The target was a DUF4919 domain-containing protein from Flavobacteriales.

Target sequence: MSENDKKLIPYFQSKDLKKSDYAEIIKISNASLKEFPLNLRVMNFLGYIYHLDGNEAMANKVSHNFYGLFSAIFSSGDGRDCKTGFHVISVSHEYVVMNMLELEIASQGLSGDCDYLSLPKDKYKLPGVYFNITKLKEKGFDF

Starting nanobody (VHH), numbered sequentially: DVQLQASGGGSVQAGGSLRLSCVASQNGILNYIVGWYRQVPGSQRERVALITYGFAIYAGSVEGRFTISRDNAKNSIYLQMNNLKPEDSAVYYCRATRGPEYWGQGTQVTVSS

Modelled complex:
Amino acid sequence: MSENDKKLIPYFQSKDLKKSDYAEIIKISNASLKEFPLNLRVMNFLGYIYHLDGNEAMANKVSHNFYGLFSAIFSSGDGRDCKTGFHVISVSHEYVVMNMLELEIASQGLSGDCDYLSLPKDKYKLPGVYFNITKLKEKGFDF
Amino acid sequence: DVQLQASGGGSVQAGGSLRLSCVASQNGILNYIVGWYRQVPGSQRERVALITYGFAIYAGSVEGRFTISRDNAKNSIYLQMNNLKPEDSAVYYCRATRGPEYWGQGTQVTVSS
């Protein structure tokens, strides 16, 4: 986790963001995205902060990039089997996907070569979601 | 300024079918994460179905009976409800999110035994 991502944690957890925080959040978020351009969590948060700040042009630009990557993940598979698991670049993308789908994770582990995030059996007939981590360069970036 | 308009509710007997529709006033709103929720008075809204980019999730109580779909050309999402049961009676709300969250006004579904 980068130093910029650590600085964002209190803001991620805040339920009462103030307008005086927006400039700092935007500054830290852009620095974080310079370090990891595919950081879905930061993209989603930055888009929300631009929206709260009334900067709809930048909010739309960041959200476009977020949903572009989000849509690429969903076009890569159906999540139903290891062979057709969603392709993601990092484990953090798996958690963003599950959170955006409003899915509670019962457990996580391996199923063959895939990450498997199981769902509570009492809430869903879908037993879990399969992900494949695409390793793009082991140095410099954690895709 | 973005509005979602839900329709297609009504009264049916158990075993019957209904098709709910939700139309967005603005293009592109339904391209991301959209869904149907329902609420019985005195309870929290519960997710019935959710779809994004062809991946759909259903509440266990409706899976196999309900189908969510999206028609981007008509700016619409649908919920096909088959083999309806009295416990499906509720106000059904459509929801869309593209960062901001948008809700329809709801449409009443009443299933009598």

All structures and changes in binding described here came from computational prediction, and none was measured experimentally.

The double mutant Y53->M/R95->H ranked lower than the starting design, which remained the template (the best design so far). In CDR2, Y53 had rested on the target's helical F70, S71 and F74; methionine gave up F74 and reached Y67. In CDR3, the shorter, mostly uncharged histidine only grazed target E102, with which R95 had formed a salt bridge. Either loss could have been responsible.

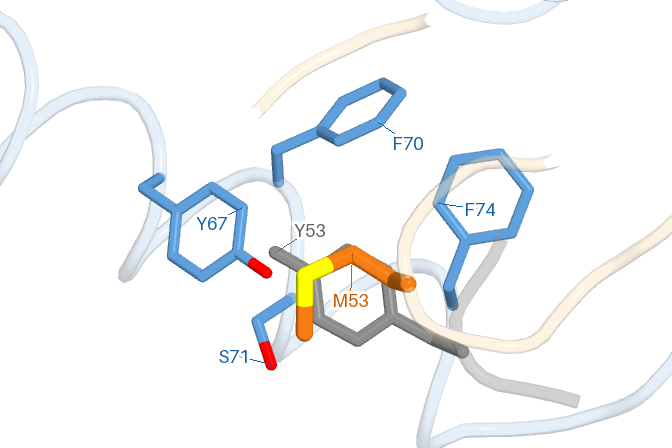
Y53->M beside target Y67, F70, S71 and F74, with the old side chain gray, the new one orange and target residues blue. The close-ups each come from a single predicted structure, whose polar contacts are dashed; the text goes by what most predictions agree on, which may be fewer bonds.

P100->G, in CDR3, was predicted to be neutral and was not kept. Proline and glycine both made only marginal contact with target H51. New hydrogen bonds elsewhere, from binder Y53 and T97 to target Y67 and from the G99 backbone to target S63, brought no net gain.

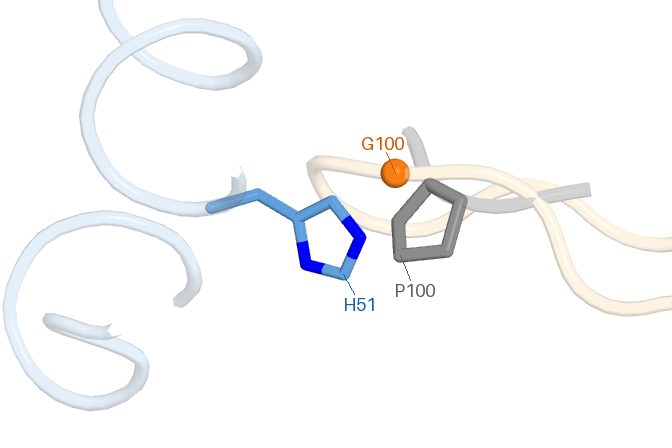
P100->G near target H51.

The predicted effect of I57->M was strongly negative. This CDR2 isoleucine had lain against target L103 and Y124, whereas the variant could not be placed reliably on the target. A longer, more flexible side chain may have fitted poorly there.

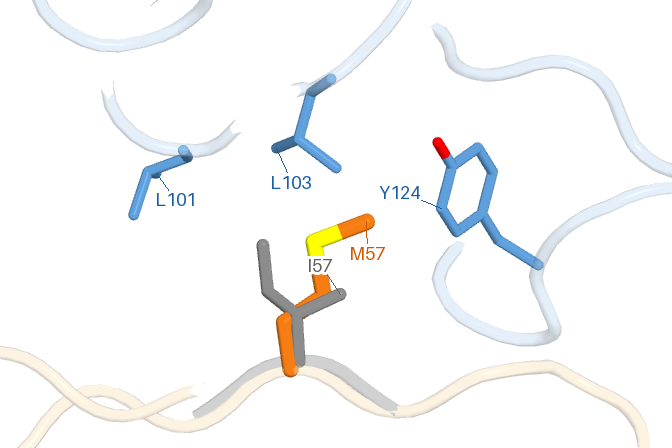
I57->M overlaid on the template's pose, with target L101, L103 and Y124.

T52->D/P100->R was far inferior by the score and gave no dependable binding mode. T52 in CDR2 had contacted target F70 and F74, an aromatic surface likely to disfavor a carboxylate. The arginine, at a position that had hardly met target H51, may also have contributed.

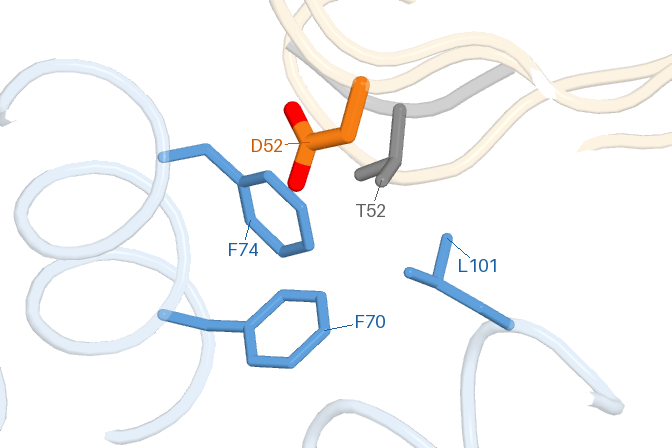
T52->D beside target F70, F74 and L101.

With G54->V, predicted affinity fell sharply, and the complex became uncertain. G54 had no persistent target contact to lose. Possibly CDR2 needed a backbone conformation that only glycine adopts easily, or lacked room for a branched side chain.

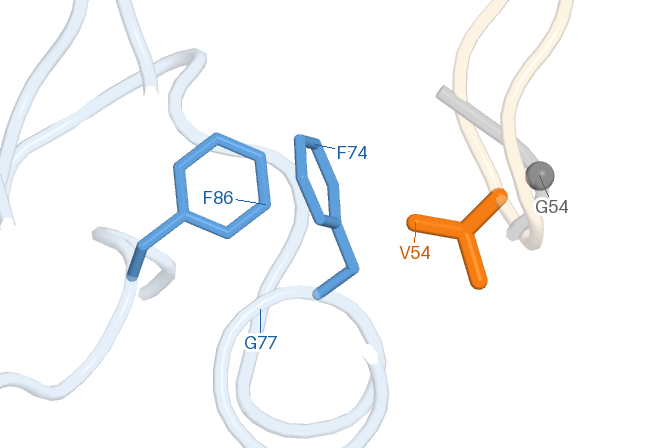
G54->V near target F74, G77 and F86.

I33->W/R98->Y was predicted to be highly deleterious, with no convincing docked arrangement. I33 in CDR1 had nestled against target F70 and M100, while R98 in CDR3 had only brushed target Y67. Crowding by the bulky indole was a plausible cause, although the mutations were not tested separately.

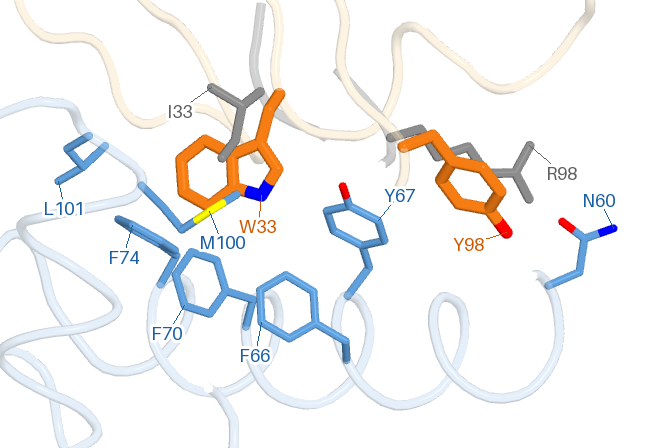
I33->W/R98->Y with target N60, Y67, F70 and M100.

F55->K/Y58->F ranked far lower, and its position on the target was unresolved. Within CDR2, F55 had been surrounded by target F74, D78, F86 and L101, whereas Y58 had scarcely reached target Y124. Replacing a ring with a charge in a largely hydrophobic site seemed the likelier problem, despite the nearby aspartate.

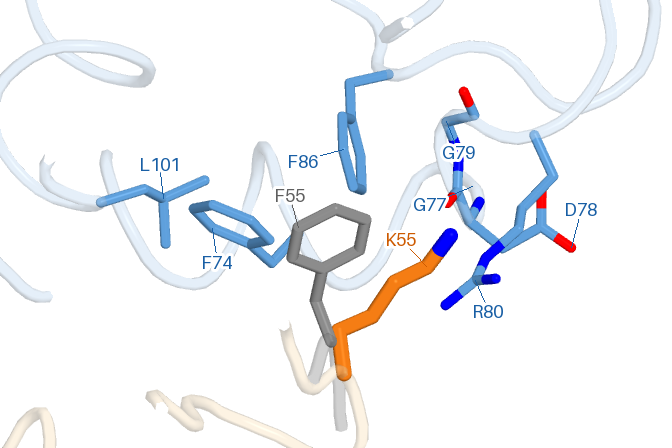
F55->K overlaid on the template's pose, with target F74, D78, F86 and L101.

I57->V/E101->T was superior by the score and became the template. Valine, one methylene smaller, preserved the contacts with target L103 and Y124. Binder position 101, in CDR3, had no lasting target contact before or after. The contacts therefore did not explain the gain, which could have reflected a better fit at 57 or the removal of a negative charge.

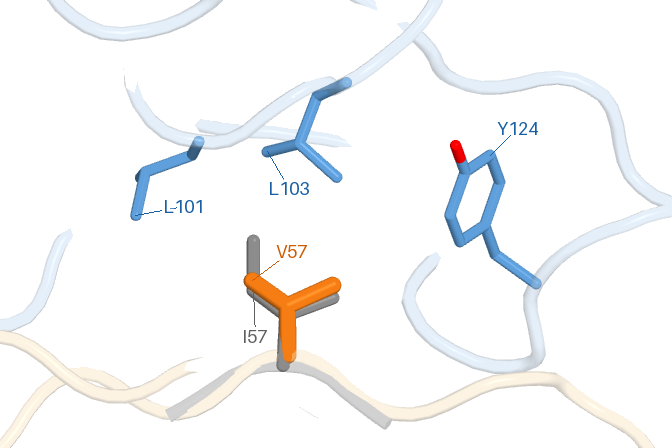
I57->V beside target L101, L103 and Y124.

For Y53->R/P100->G, the predicted effect was negative. Arginine abandoned the tyrosine's packing on target S71 and F74 and merely skimmed S75. Glycine loosened the contact with target H51, against which P100 had packed in this template. Binder I33 gained contact with target Y67, but framework R47 lost its hydrogen bond to target Y124.

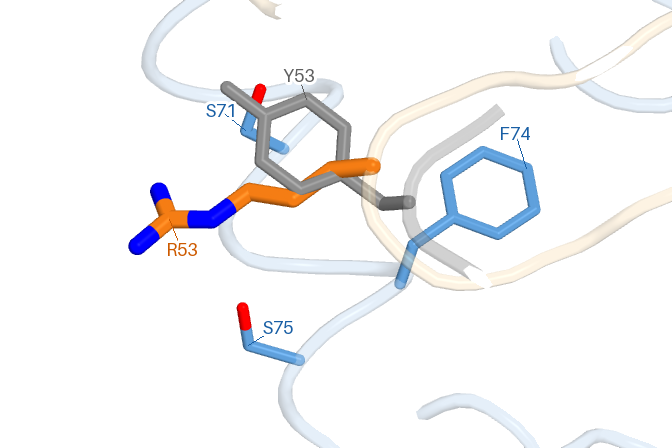
Y53->R near target S71, F74 and S75.

Predicted affinity rose with F55->Y/A56->E, and both CDR2 mutations were carried forward. Tyrosine retained the ring's contacts with target F74, F86 and L101. A56 had lightly touched target R80, but glutamate found no stable partner, so a salt bridge could not be invoked. Elsewhere, binder I33 and R98 settled against target Y67 and V57 against target L101, while R47 lost its bond to target Y124. The benefit may have come from this wider adjustment and could not be assigned to either mutation.

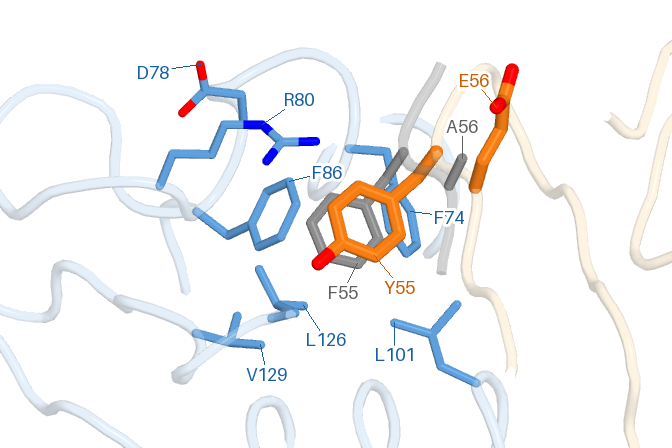
F55->Y/A56->E with target F74, R80, F86 and L101.

R98->L/P100->Q was much inferior to the new template by the score. Leucine still lay against target Y67 but could not reproduce the arginine's hydrogen bond to target N60. Glutamine kept the packing on target H51 and added a hydrogen bond to it, while binder R47 lost its bond to the target L101 backbone. The lost polar contacts, or greater CDR3 flexibility without proline, may have outweighed that addition.

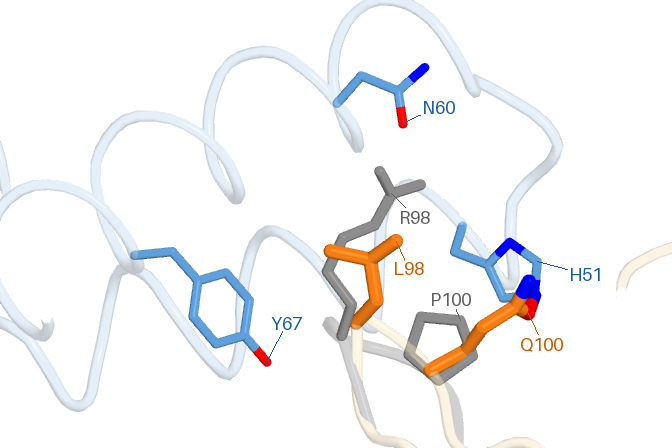
R98->L/P100->Q with target H51, N60 and Y67.

The predicted effect of V57->I/T101->E, which restored two starting residues, was large and negative. Valine had contacted both L101 and L103 of the target, whereas isoleucine held only L103. Binder position 101 again made no consistent contact. This supported the earlier paired change without separating its parts.

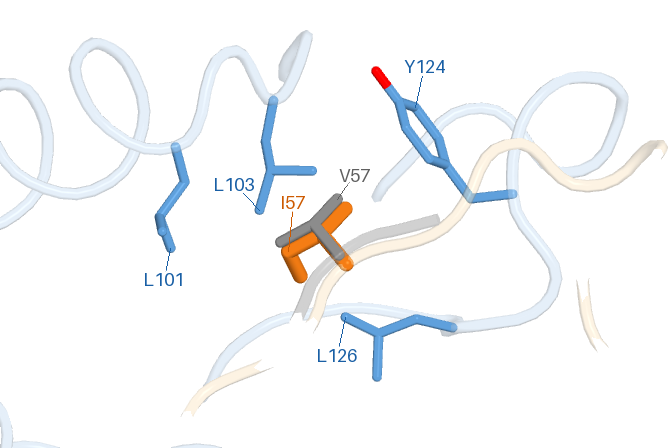
V57->I beside target L101, L103 and Y124.

G99->A ranked lower. The backbone of this CDR3 glycine had been hydrogen-bonded to target Y67; alanine instead made glancing contacts with target G47, Y48, H51 and S63. Binder R98 also came away from Y67, suggesting that the added methyl group displaced the loop.

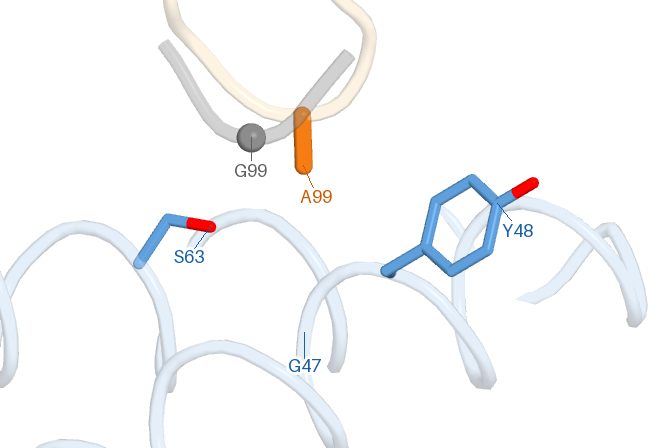
G99->A near target G47, Y48 and S63.

L50->V, in CDR2, lowered predicted affinity substantially. Leucine had packed against target L101, which the shorter valine could hardly reach. Binder Y53 moved from target F74 toward Y67, and R98 left Y67. New contacts of binder R47 with target Y124 and P100 with target Y48 did not compensate, so leucine's reach appeared important for seating the nanobody.

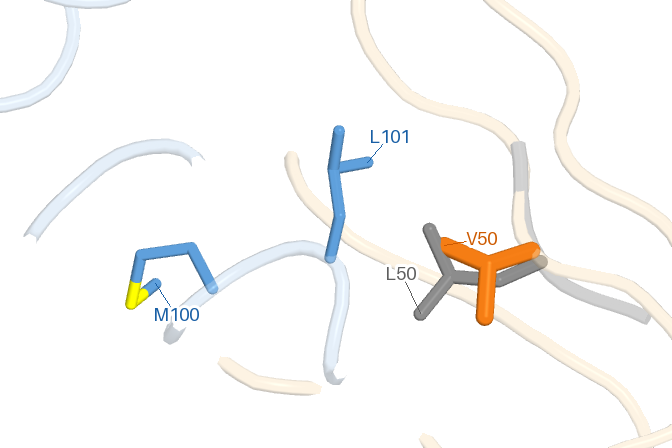
L50->V beside target M100 and L101.

Y55->F/P100->G was predicted to be strongly deleterious. Phenylalanine kept target F74, F86 and L101 and added L126, and framework E63 gained a hydrogen bond to the target K125 backbone. However, glycine largely released target H51, and binder G99 lost its backbone bond to target Y67. Although P100->G had been neutral in the starting design, proline may have come to matter once it packed on H51. A role for the missing hydroxyl at 55 was not excluded.

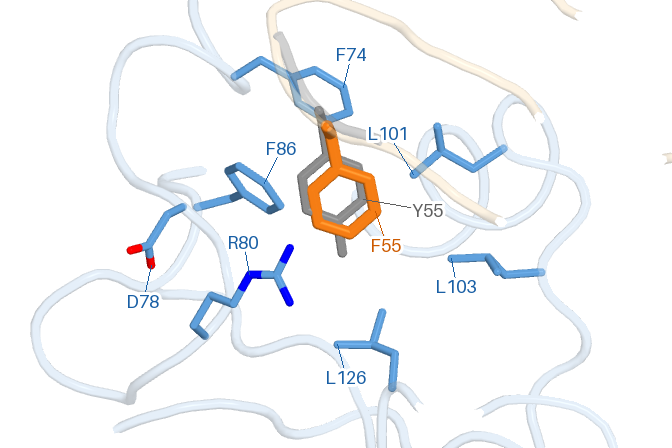
Y55->F with target F74, F86, L101 and L126.

T52->Y was predicted to be beneficial and was adopted into the template. Threonine had by then contacted only target F74, whereas tyrosine spanned F70, S71 and F74. Binder Y32 and I33 lost contact with target Y67, and Y53 with target F70. The ring's broader coverage of the aromatic helix face presumably outweighed these losses.

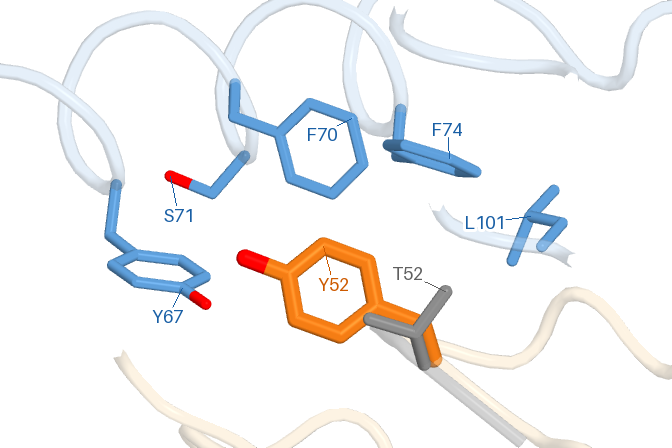
T52->Y beside target F70, S71 and F74.

Y52->V/R95->W ranked far lower and yielded no trustworthy complex. It removed both the ring covering target F70, S71 and F74 and the arginine paired with target E102. Because the similarly small threonine had been tolerated at 52, the loss of the salt bridge or the bulk of tryptophan was the more likely cause.

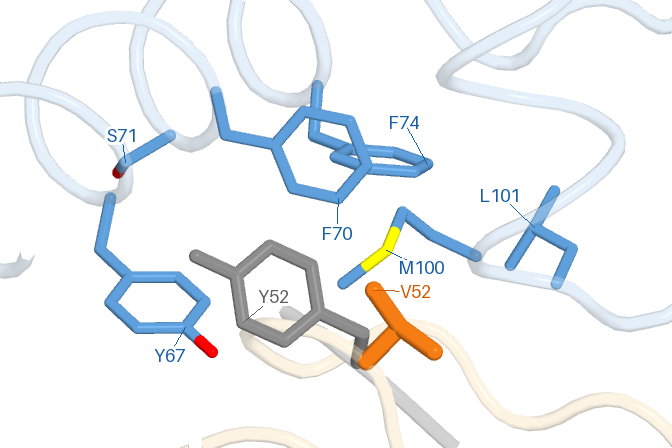
Y52->V with target F70, S71 and F74.

The best design carried T52->Y/F55->Y/A56->E/I57->V/E101->T. It ranked far above the starting nanobody, and its interface was predicted with confidence.

Final sequence: DVQLQASGGGSVQAGGSLRLSCVASQNGILNYIVGWYRQVPGSQRERVALIYYGYEVYAGSVEGRFTISRDNAKNSIYLQMNNLKPEDSAVYYCRATRGPTYWGQGTQVTVSS

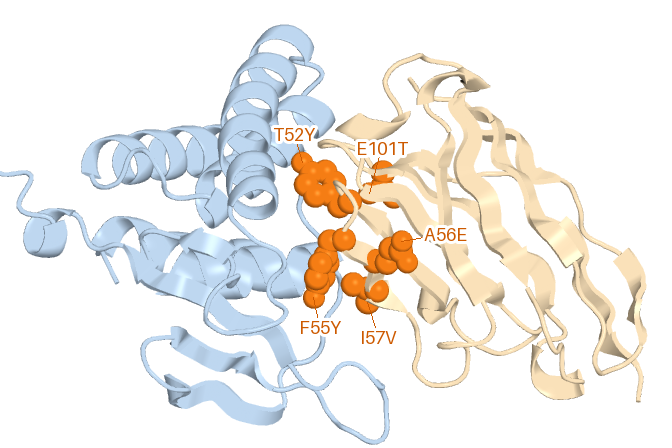
The final complex, with the target pale blue, the binder pale orange and side chains that differ from the start as orange spheres.

Overall, the predictions favored a closely fitted hydrophobic surface, mostly from CDR2, against target F70, F74, F86, M100, L101 and L103. Aromatic residues suited binder positions 52, 53 and 55, with tyrosine at each in the best design. The aliphatic positions appeared sensitive to size: isoleucine at 33, leucine at 50 and valine at 57, the last tested only together with T101.

Around this core, the favored design paired binder R95 and Y37 with target E102, and used framework R47, G60 and E63 to hydrogen-bond along the target loops at E102 and K123 to K125. In CDR3, R98 and G99 engaged target Y67, and P100 rested on target H51. The predictions argued against adding side chains at G54 or G99, shortening L50 or placing methionine at 57. Less directly, since the evidence came from double mutants, they also disfavored charges at 52, 53 or 55, a bulky ring at 33, and replacing R95, R98 or a well-packed P100.